Biochemist: The target is a bacterial THAP4-like heme-binding beta-barrel protein: MAHTFLLEPGRWAMQGNWLERNGMPISVKGMTLVAWNRDNWFTMATKLIFPGSDRSEISLQYKGRLHEGERQYTFLLQHNILGQVEGEGWIGLDTIVQRYWVIGDRQRRSGFETLHRISEDRYYLSSGILAGHFLTNTMEVSLERQST

The starting minibinder is: SKELREKAFKALDKAFKAFKKAFKEAYGVPWDDLTDDELDEILSSDDEESLIEAIQIFFDAYDDAFDFLDDDDDDD

Backbone model:
């Protein structure tokens, strides 16, 4: 079964929890929009909000490309909190795994995401952000493809 | 290279601004500072064509900005 998230155009609802070293889990909700052009370039736009919290939203804009003959894709990401980010991902059989790093960052921040395919219309995402060698937060969300 | 990456991010920034404008025209709410209710309304919308158009506007704006910046960088 081929992947649907990322590899097909689509609109995905996101819901789950943001976790920091201390404190209660923080509800997170969002969406990701995925599109492709004819030259194997993609864009994604992701919005994450924290209902019931005073936390600032997260807004992500990706532009990337899937490399011919390989499972690897690469991307640039404009992250409203982290700034300019560069990354790569690998498309597995039932997973998509990616990592990224903040360009020119004194804190040496980076991150990783793993998506697990549950069904044609549902994925589970687990992610983390690091400052240097240490996690600063993780996130776990379900993604559900919206009928369009 | 560093110069090519900087050009690409400038193009991405311009493309995202164009996307945000098209998004607002399509959904009637700004991309920035979406509320919980607005997000739910966008996700339940049947208007796939407006999303496709906003995304196409992004790609066109990126390509135009990238090509323009490449030409102008030779003159600096």
């Amino acid at each position: 079964m081929a992947h649907t998230f990322l590899l097909e155009p689509g609109r995905w609802a996101m819901q789950g929890n943001w976790l920091e070293r201390n404190g209660m889990p923080i509800s997170v909700k969002g969406m990701t929009l995925v599109a492709w052009n004819r030259d194997n370039w993609f864009t994604m736009a992701t919005k994450l909000i924290f209902p019931g919290s005073d936390r600032s939203e997260i807004s992500l804009q990706y532009k990337g490309r899937l490399h011919e003959g390989e499972r690897q894709y690469t991307f640039l990401l404009q992250h409203n909190i982290l700034g300019q980010v560069e990354g790569e991902g690998w498309i597995g059989l039932d997973t998509i795994v990616q990592r990224y790093w903040v360009i020119g960052d004194r804190q040496r921040r980076s991150g990783f995401e793993t998506l697990h395919r549950i069904s044609e219309d549902r994925y589970y995402l687990s992610s983390g952000i690091l400052a240097g060698h240490f996690l600063t937060n993780t996130m776990e969300v379900s993604l559900e493809r919206q009928s369009t | 290279s560093k110069e090519l990456r900087e050009k690409a991010f400038k193009a991405l920034d311009k493309a995202f601004k164009a996307f945000k404008k098209a998004f607002k025209e399509a959904y009637g709410v700004p991309w920035d500072d979406l509320t919980d209710d607005e997000l739910d309304e966008i996700l339940s919308s049947d208007d796939e064509e407006s999303l496709i158009e906003a995304i196409q506007i992004f790609f066109d704006a990126y390509d135009d900005a990238f090509d323009f910046l490449d030409d102008d960088d030779d003159d600096d």

How does it sit?

Structural biologist: Three helices and their connecting loops lie against the barrel's strands, with aromatic and aliphatic side chains on the sheet and salt bridges to target Lys29 and Glu86. All structures and binding effects here are computed, not measured. Each mutant of the binder is compared with the template, the best design so far.

Biochemist: Take Trp31Thr, Asp33Lys and Ile42Glu. Trp31 covers target Met31 and Ala45 through Lys47, hydrogen-bonding to Lys47 and Ser59. Asp33's backbone bonds to target Glu57, and Ile42 meets target Met31 and Arg11. Better, worse or a tie?

Structural biologist: Far worse, by prediction, with no reliable pose. Losing the large ring and putting charge beside a methionine are both plausible causes.

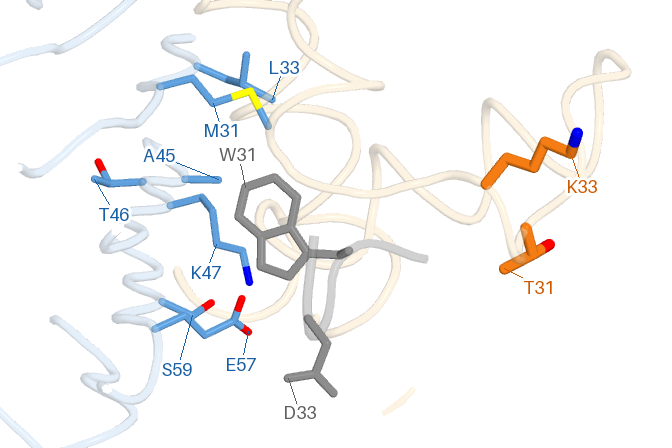
Trp31Thr and Asp33Lys overlaid on the template's pose near target Met31, Lys47 and Glu57, with old side chains gray, new ones orange and target residues blue. These views use one predicted model apiece and draw its polar contacts as dashes; the text goes by what most predictions agree on, which may be fewer bonds.

Biochemist: Arg5 pairs with target Glu86, and Leu12 touches target Gln61. Is binding impaired by Arg5Lys, Leu12Thr and Trp31Gln?

Structural biologist: Yes, severely, in the prediction, and again the placement is uncertain. Both mutants remove Trp31, suggesting that a smaller polar residue cannot replace its broad surface, though neither isolates it.

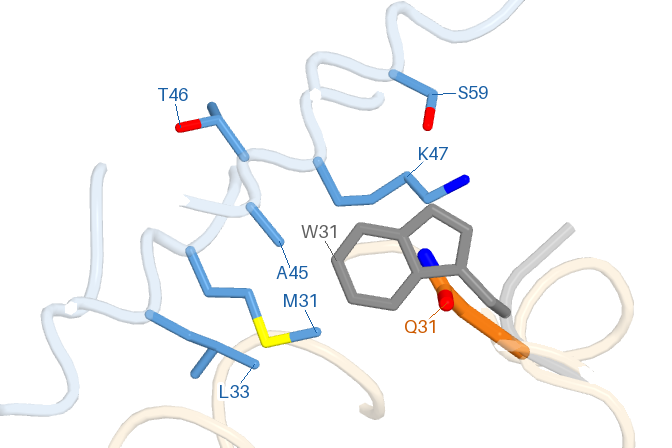
Trp31Gln overlaid on the template's pose near target Met31, Lys47 and Ser59.

Biochemist: Next come Ile42Gln, Glu48Lys and Phe59Tyr. Glu48 touches target Thr148, while Phe59 spans target Ala35 through Asn37 and Trp41 through Thr43. Does the binder hold more or less avidly?

Structural biologist: Much less avidly, the predictions say. Gln42 keeps the old contacts, but Lys48 lies against target Arg11, where like charges may repel. Tyr59 hydrogen-bonds to target Gln61 and retains only Thr43 from its former patch.

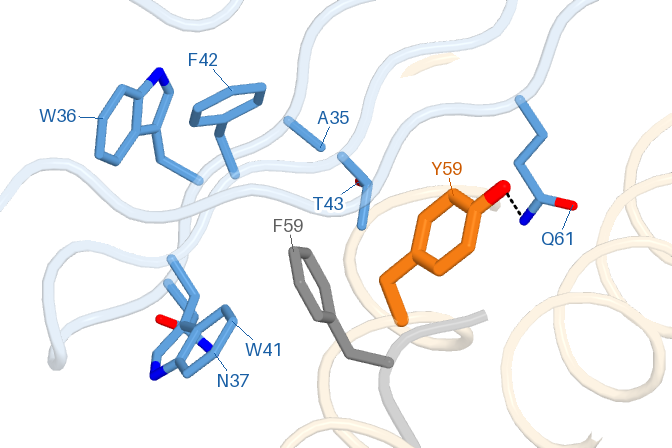
Phe59Tyr with target Trp36, Trp41, Thr43 and Gln61.

Biochemist: Lys2 has no lasting contact, and Ser45's backbone bonds to target Arg11. Is binding worse or better with Lys2Asp, Ser45Asp and Glu48Pro?

Structural biologist: Neither; predicted binding is about unchanged, so the template stays. Asp2 remains free, Asp45 keeps the bond, which needs no particular side chain, and Pro48 touches target Arg11 and Thr148.

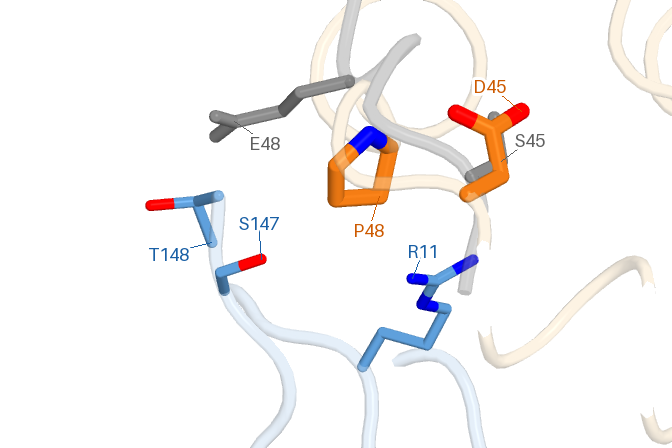
Glu48Pro and Ser45Asp with target Arg11, Ser147 and Thr148.

Biochemist: Thr35 only grazes target Ile49. Do Trp31Asp, Thr35Leu and Phe59Leu help or harm?

Structural biologist: They are predicted to harm greatly, leaving no dependable pose. Trp31 is again the suspect, so this says little about Leu59.

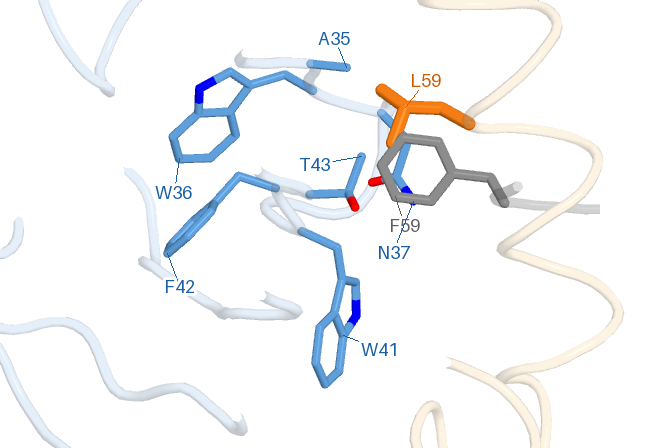
Phe59Leu with target Ala35, Trp36, Trp41 and Thr43.

Biochemist: Ala8 brushes target Leu76, and Ile52 has no steady partner. How would you tag Ala8Gly, Ile52Met and Phe59Ala?

Structural biologist: Better, as predicted, and this becomes the template. Gly8 still just brushes Leu76, Met52 reaches target Pro9 and Gly10, and Ala59 touches target Thr43. Binder Ile55 also gains target Val34. Perhaps shedding the ring lets the third helix settle while methionine adds reach, but the credit cannot be divided.

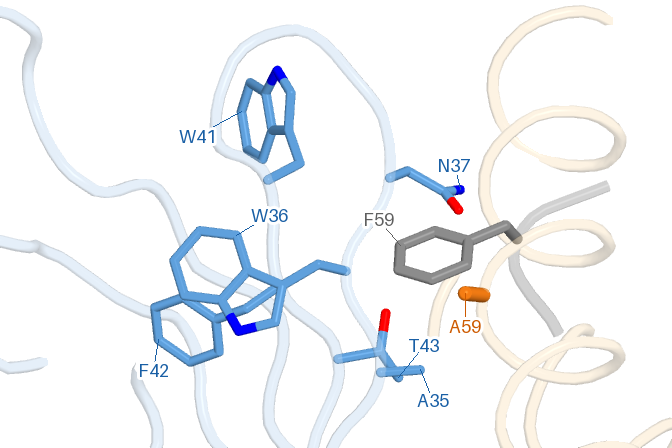
Phe59Ala with target Asn37, Trp41 and Thr43.

Biochemist: Leu39 lies on target Lys29 through Met31 and Ile49, Glu48 on target Arg11 and Thr148, and Ile55 on target Leu33 through Ala35. Do Leu39Ile, Glu48Gln and Ile55Pro impair binding?

Structural biologist: Yes, in the models. Ile39 loses target Lys29 and Met31, Gln48 keeps only Thr148, and Pro55 only Leu33. Proline may also distort the helix, since it lacks a backbone amide hydrogen.

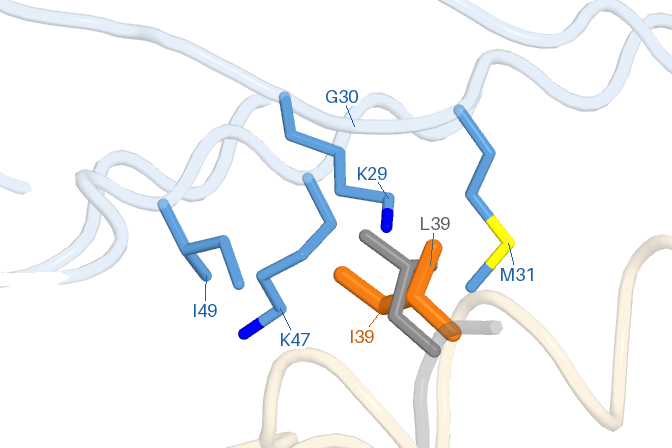
Leu39Ile with target Lys29, Gly30, Met31 and Ile49.

Biochemist: Phe16 rests on target Gln61, and Met52 on target Pro9 and Gly10. After Phe16Ser, Met52Glu and Ile55Phe, is binding more or less avid?

Structural biologist: Less avid, the models suggest. Phe55 extends to target Thr43 through Ala45, but Ser16 scarcely reaches Gln61 and Glu52 leaves its patch. That lost nonpolar packing may outweigh the wider contact.

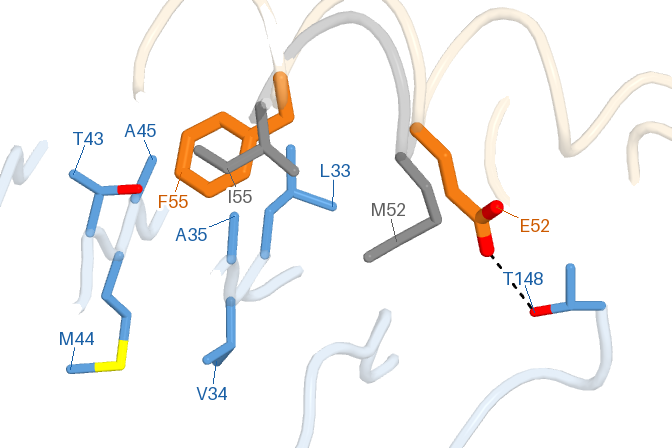
Ile55Phe and Met52Glu with target Leu33, Ala35, Thr43 and Thr148.

Biochemist: Asp63 hydrogen-bonds to target Asn37. Is binding worse or better with Leu12Ile, Ile55Arg and Asp63Tyr?

Structural biologist: Predicted to be far worse, and the pose shifts. Ile12 trades target Gln61 for Lys63 and Leu76, Tyr63 merely rests on Asn37, and Arg55 leaves the sheet to graze target Thr148. A long, charged side chain probably suits isoleucine's nonpolar site poorly.

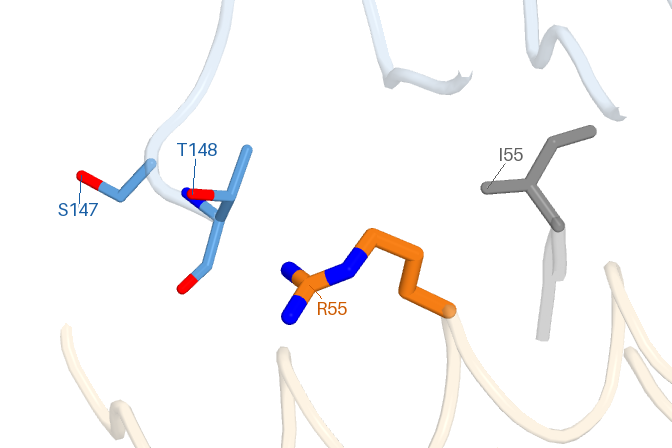
Ile55Arg with target Ser147 and Thr148, the old binder overlaid on the new pose.

Biochemist: Phe23 touches target Met31, and Asp40 pairs with target Lys29. Plainly, do Phe16Trp, Phe23Leu and Asp40Leu help or harm?

Structural biologist: They harm predicted binding. Trp16 keeps target Gln61 and adds Ala45, but neither leucine finds a steady partner. Losing both a ring contact and a salt bridge is the likely cost.

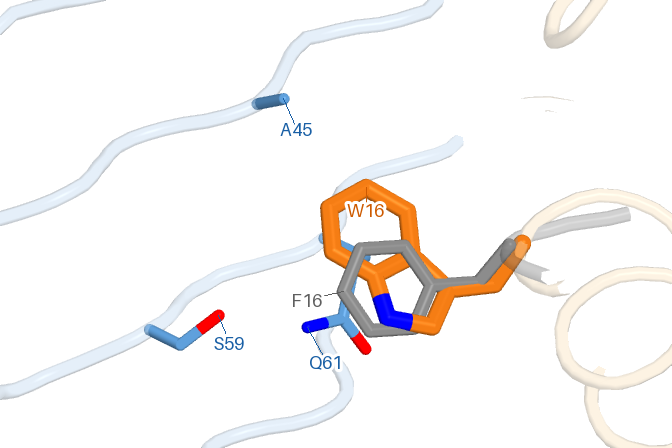
Phe16Trp with target Ala45, Ser59 and Gln61.

Biochemist: Ser44 has no regular contact, Glu48 meets target Arg11 and Thr148, and Leu51 lies on target Arg11 and Leu33. Which tag fits Ser44Ala, Glu48Ile and Leu51Ser?

Structural biologist: Better, according to the predictions, so this is the new template. Ala44 stays free, while Ile48 sits against target Arg11, Gln146 and Ser147. Ser51 keeps Leu33 and hydrogen-bonds to Arg11, as binder Tyr27 now does too. The combination may suit arginine, offering nonpolar cover for its stalk and hydroxyls for its charged tip.

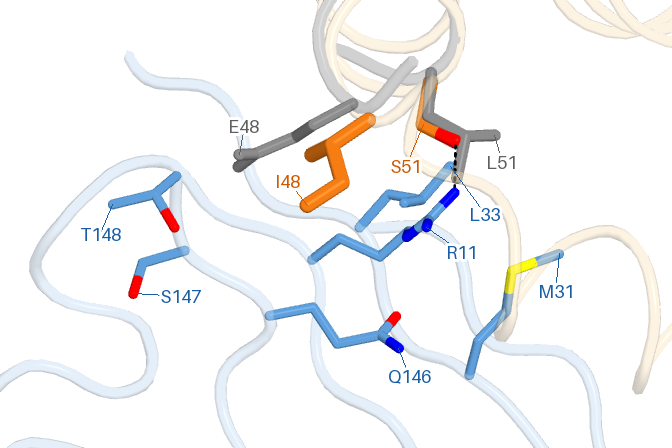
Glu48Ile and Leu51Ser with target Arg11, Leu33, Gln146 and Ser147.

Biochemist: Ala15 has no steady contact, Asp36 meets target Lys29 and Pro51, and Ser45 now only skims target Arg11. Is binding impaired by Ala15Gly, Asp36Glu and Ser45Asp?

Structural biologist: No, predicted binding is preserved, and the template stays. Glu36 keeps the salt bridge and the proline contact, so either acid seems to serve. The other positions remain peripheral.

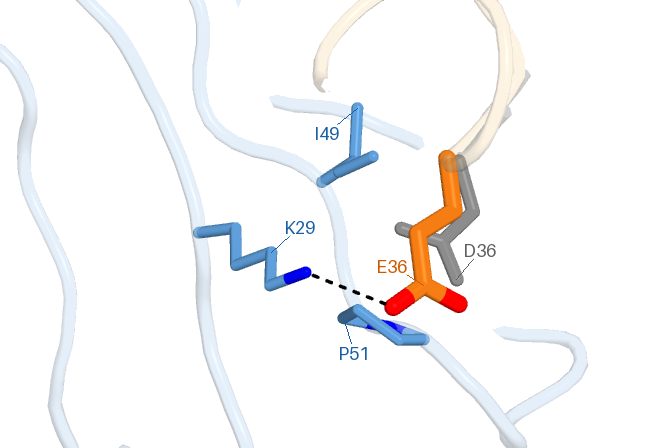
Asp36Glu with target Lys29, Ile49 and Pro51.

Biochemist: Glu38 has no lasting partner, and Phe23 still touches target Met31. With Phe23Leu, Glu38Asp and Ser45Asp, does it bind more or less avidly?

Structural biologist: Less avidly, by prediction. Leu23 loses Met31, Asp38 stays free, Asp45 skims target Arg11, and binder Tyr27's hydrogen bond disappears. Ser45Asp appears in earlier ties, so suspicion falls on Phe23Leu, although Glu38Asp is not excluded.

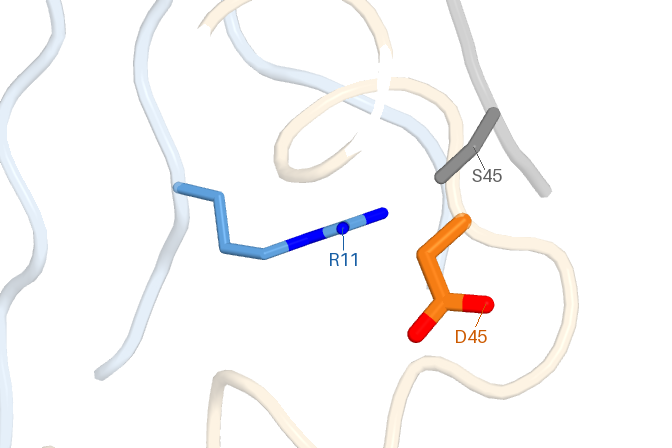
Ser45Asp with target Arg11.

Biochemist: Ser51 bonds to target Arg11, Met52 covers target Pro9 and Gly10, and Ala59 meets target Asn37 and Thr43. Worse or better with Ser51Val, Met52Lys and Ala59His?

Structural biologist: Far worse, in the models. Val51 touches Arg11 but cannot supply the hydroxyl's bond, and Lys52 has no stable contact. His59 adds target Trp41, yet binder Ile48 loses target Arg11 and Gln146. Disruption around the arginine may be responsible, perhaps compounded by bulk at 59.

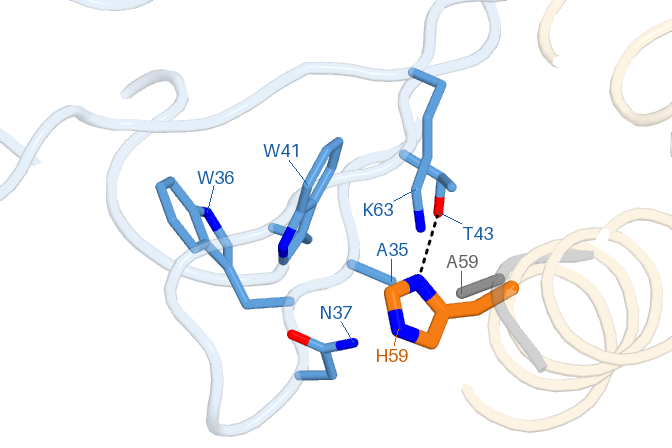
Ala59His with target Asn37, Trp41 and Thr43.

Biochemist: Thr35 grazes target Ile49, Leu39 lies across target Lys29 through Met31, and Asp40 pairs with that lysine. Do Thr35Trp, Leu39Tyr and Asp40Glu help or harm?

Structural biologist: They are expected to harm. Trp35 makes only glancing contact, Tyr39 adds a hydrogen bond to target Gly30's backbone, and Glu40 keeps the salt bridge. However, binder Phe23 and Trp31 both lose target Met31, so the added bulk may displace useful neighbors.

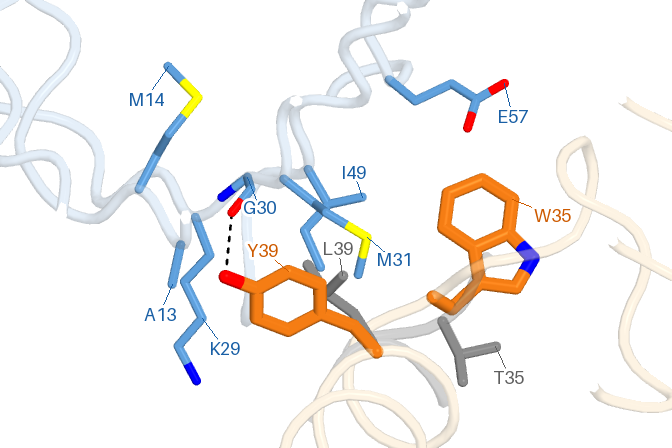
Leu39Tyr and Thr35Trp with target Gly30, Met31, Ile49 and Glu57.

Biochemist: Phe9 covers target Leu76, Leu77, Gln84 and Ile103, Phe16 touches target Gln61, and binder Tyr62 touches target Lys63. Your tag for Phe9Asn, Phe16Leu and Tyr62Trp?

Structural biologist: Worse, as modelled. Leu16 keeps Gln61 and Trp62 spreads to target Thr43, Gln61 and Tyr62, but Asn9 offers only a hydrogen bond to Gln84. That probably cannot replace a ring on a largely hydrophobic patch.

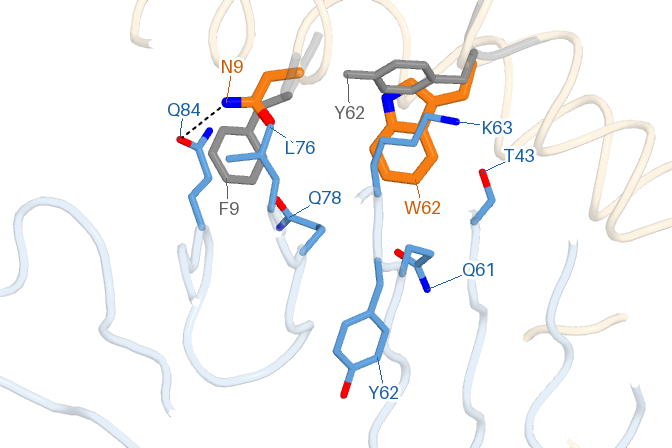
Phe9Asn and Tyr62Trp with target Gln61, Lys63, Leu76 and Gln84.

Biochemist: Ile55 now spans target Leu33 through Ala35 and Thr43 through Ala45. Phe58 touches target Thr43 and Gln61, and Asp63 bonds to target Asn37 and Lys63. Do Ile55Val, Phe58Thr and Asp63Gln impair binding?

Structural biologist: Yes, predicted binding weakens. Val55 keeps only Leu33 and Ala35, Thr58 loses Gln61, and Gln63 swaps the salt bridge for a hydrogen bond. Thinner packing and the lost charge could both contribute.

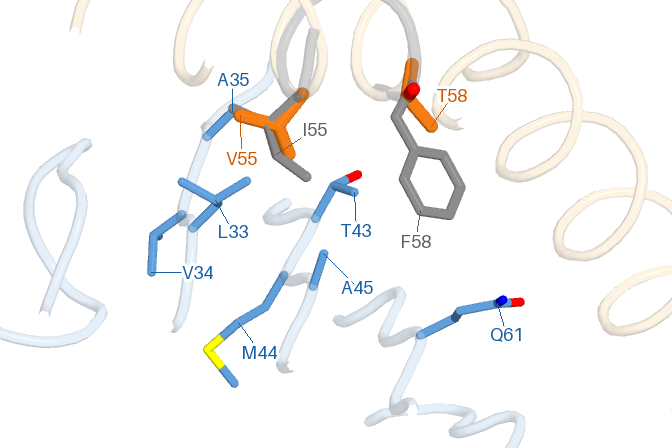
Ile55Val and Phe58Thr with target Leu33, Ala35, Thr43 and Gln61.

Biochemist: Which design comes out best?

Structural biologist: The one carrying Ala8Gly, Ser44Ala, Glu48Ile, Leu51Ser, Ile52Met and Phe59Ala. It is predicted to bind far better than the start, with a confidently modelled interface: SKELREKGFKALDKAFKAFKKAFKEAYGVPWDDLTDDELDEILASDDIESSMEAIQIFADAYDDAFDFLDDDDDDD

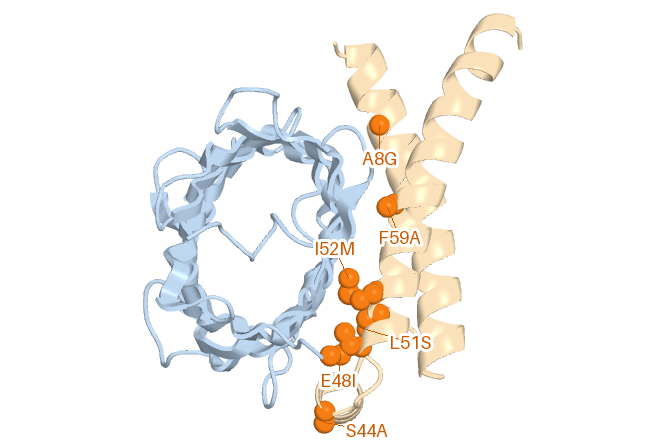
The final complex, with the target pale blue, the binder pale orange and side chains that differ from the start as orange spheres.

Biochemist: So what does this target want from a binder?

Structural biologist: The mutations come in groups, so individual assignments are inferences, but the predictions favor well-fitted nonpolar cover across the sheet. That means Trp31, Phe23 and Leu39 around target Met31, Phe9 on target Leu76 and Ile103, Ile55 across the strands bearing target Leu33 and Ala45, and Phe16 and Phe58 at target Gln61. They also favor Met52 reaching target Pro9 and a small residue at 59.

Around target Arg11, they favor nonpolar Ile48 with hydroxyls from Ser51 and Tyr27. Acids at binder positions 36, 40 and 63 suit target Lys29 and Lys63. The predictions argue against replacing Trp31, shrinking Phe9 or Phe23, placing charge at 52 or 55, and adding bulk that gains one contact while displacing its neighbors.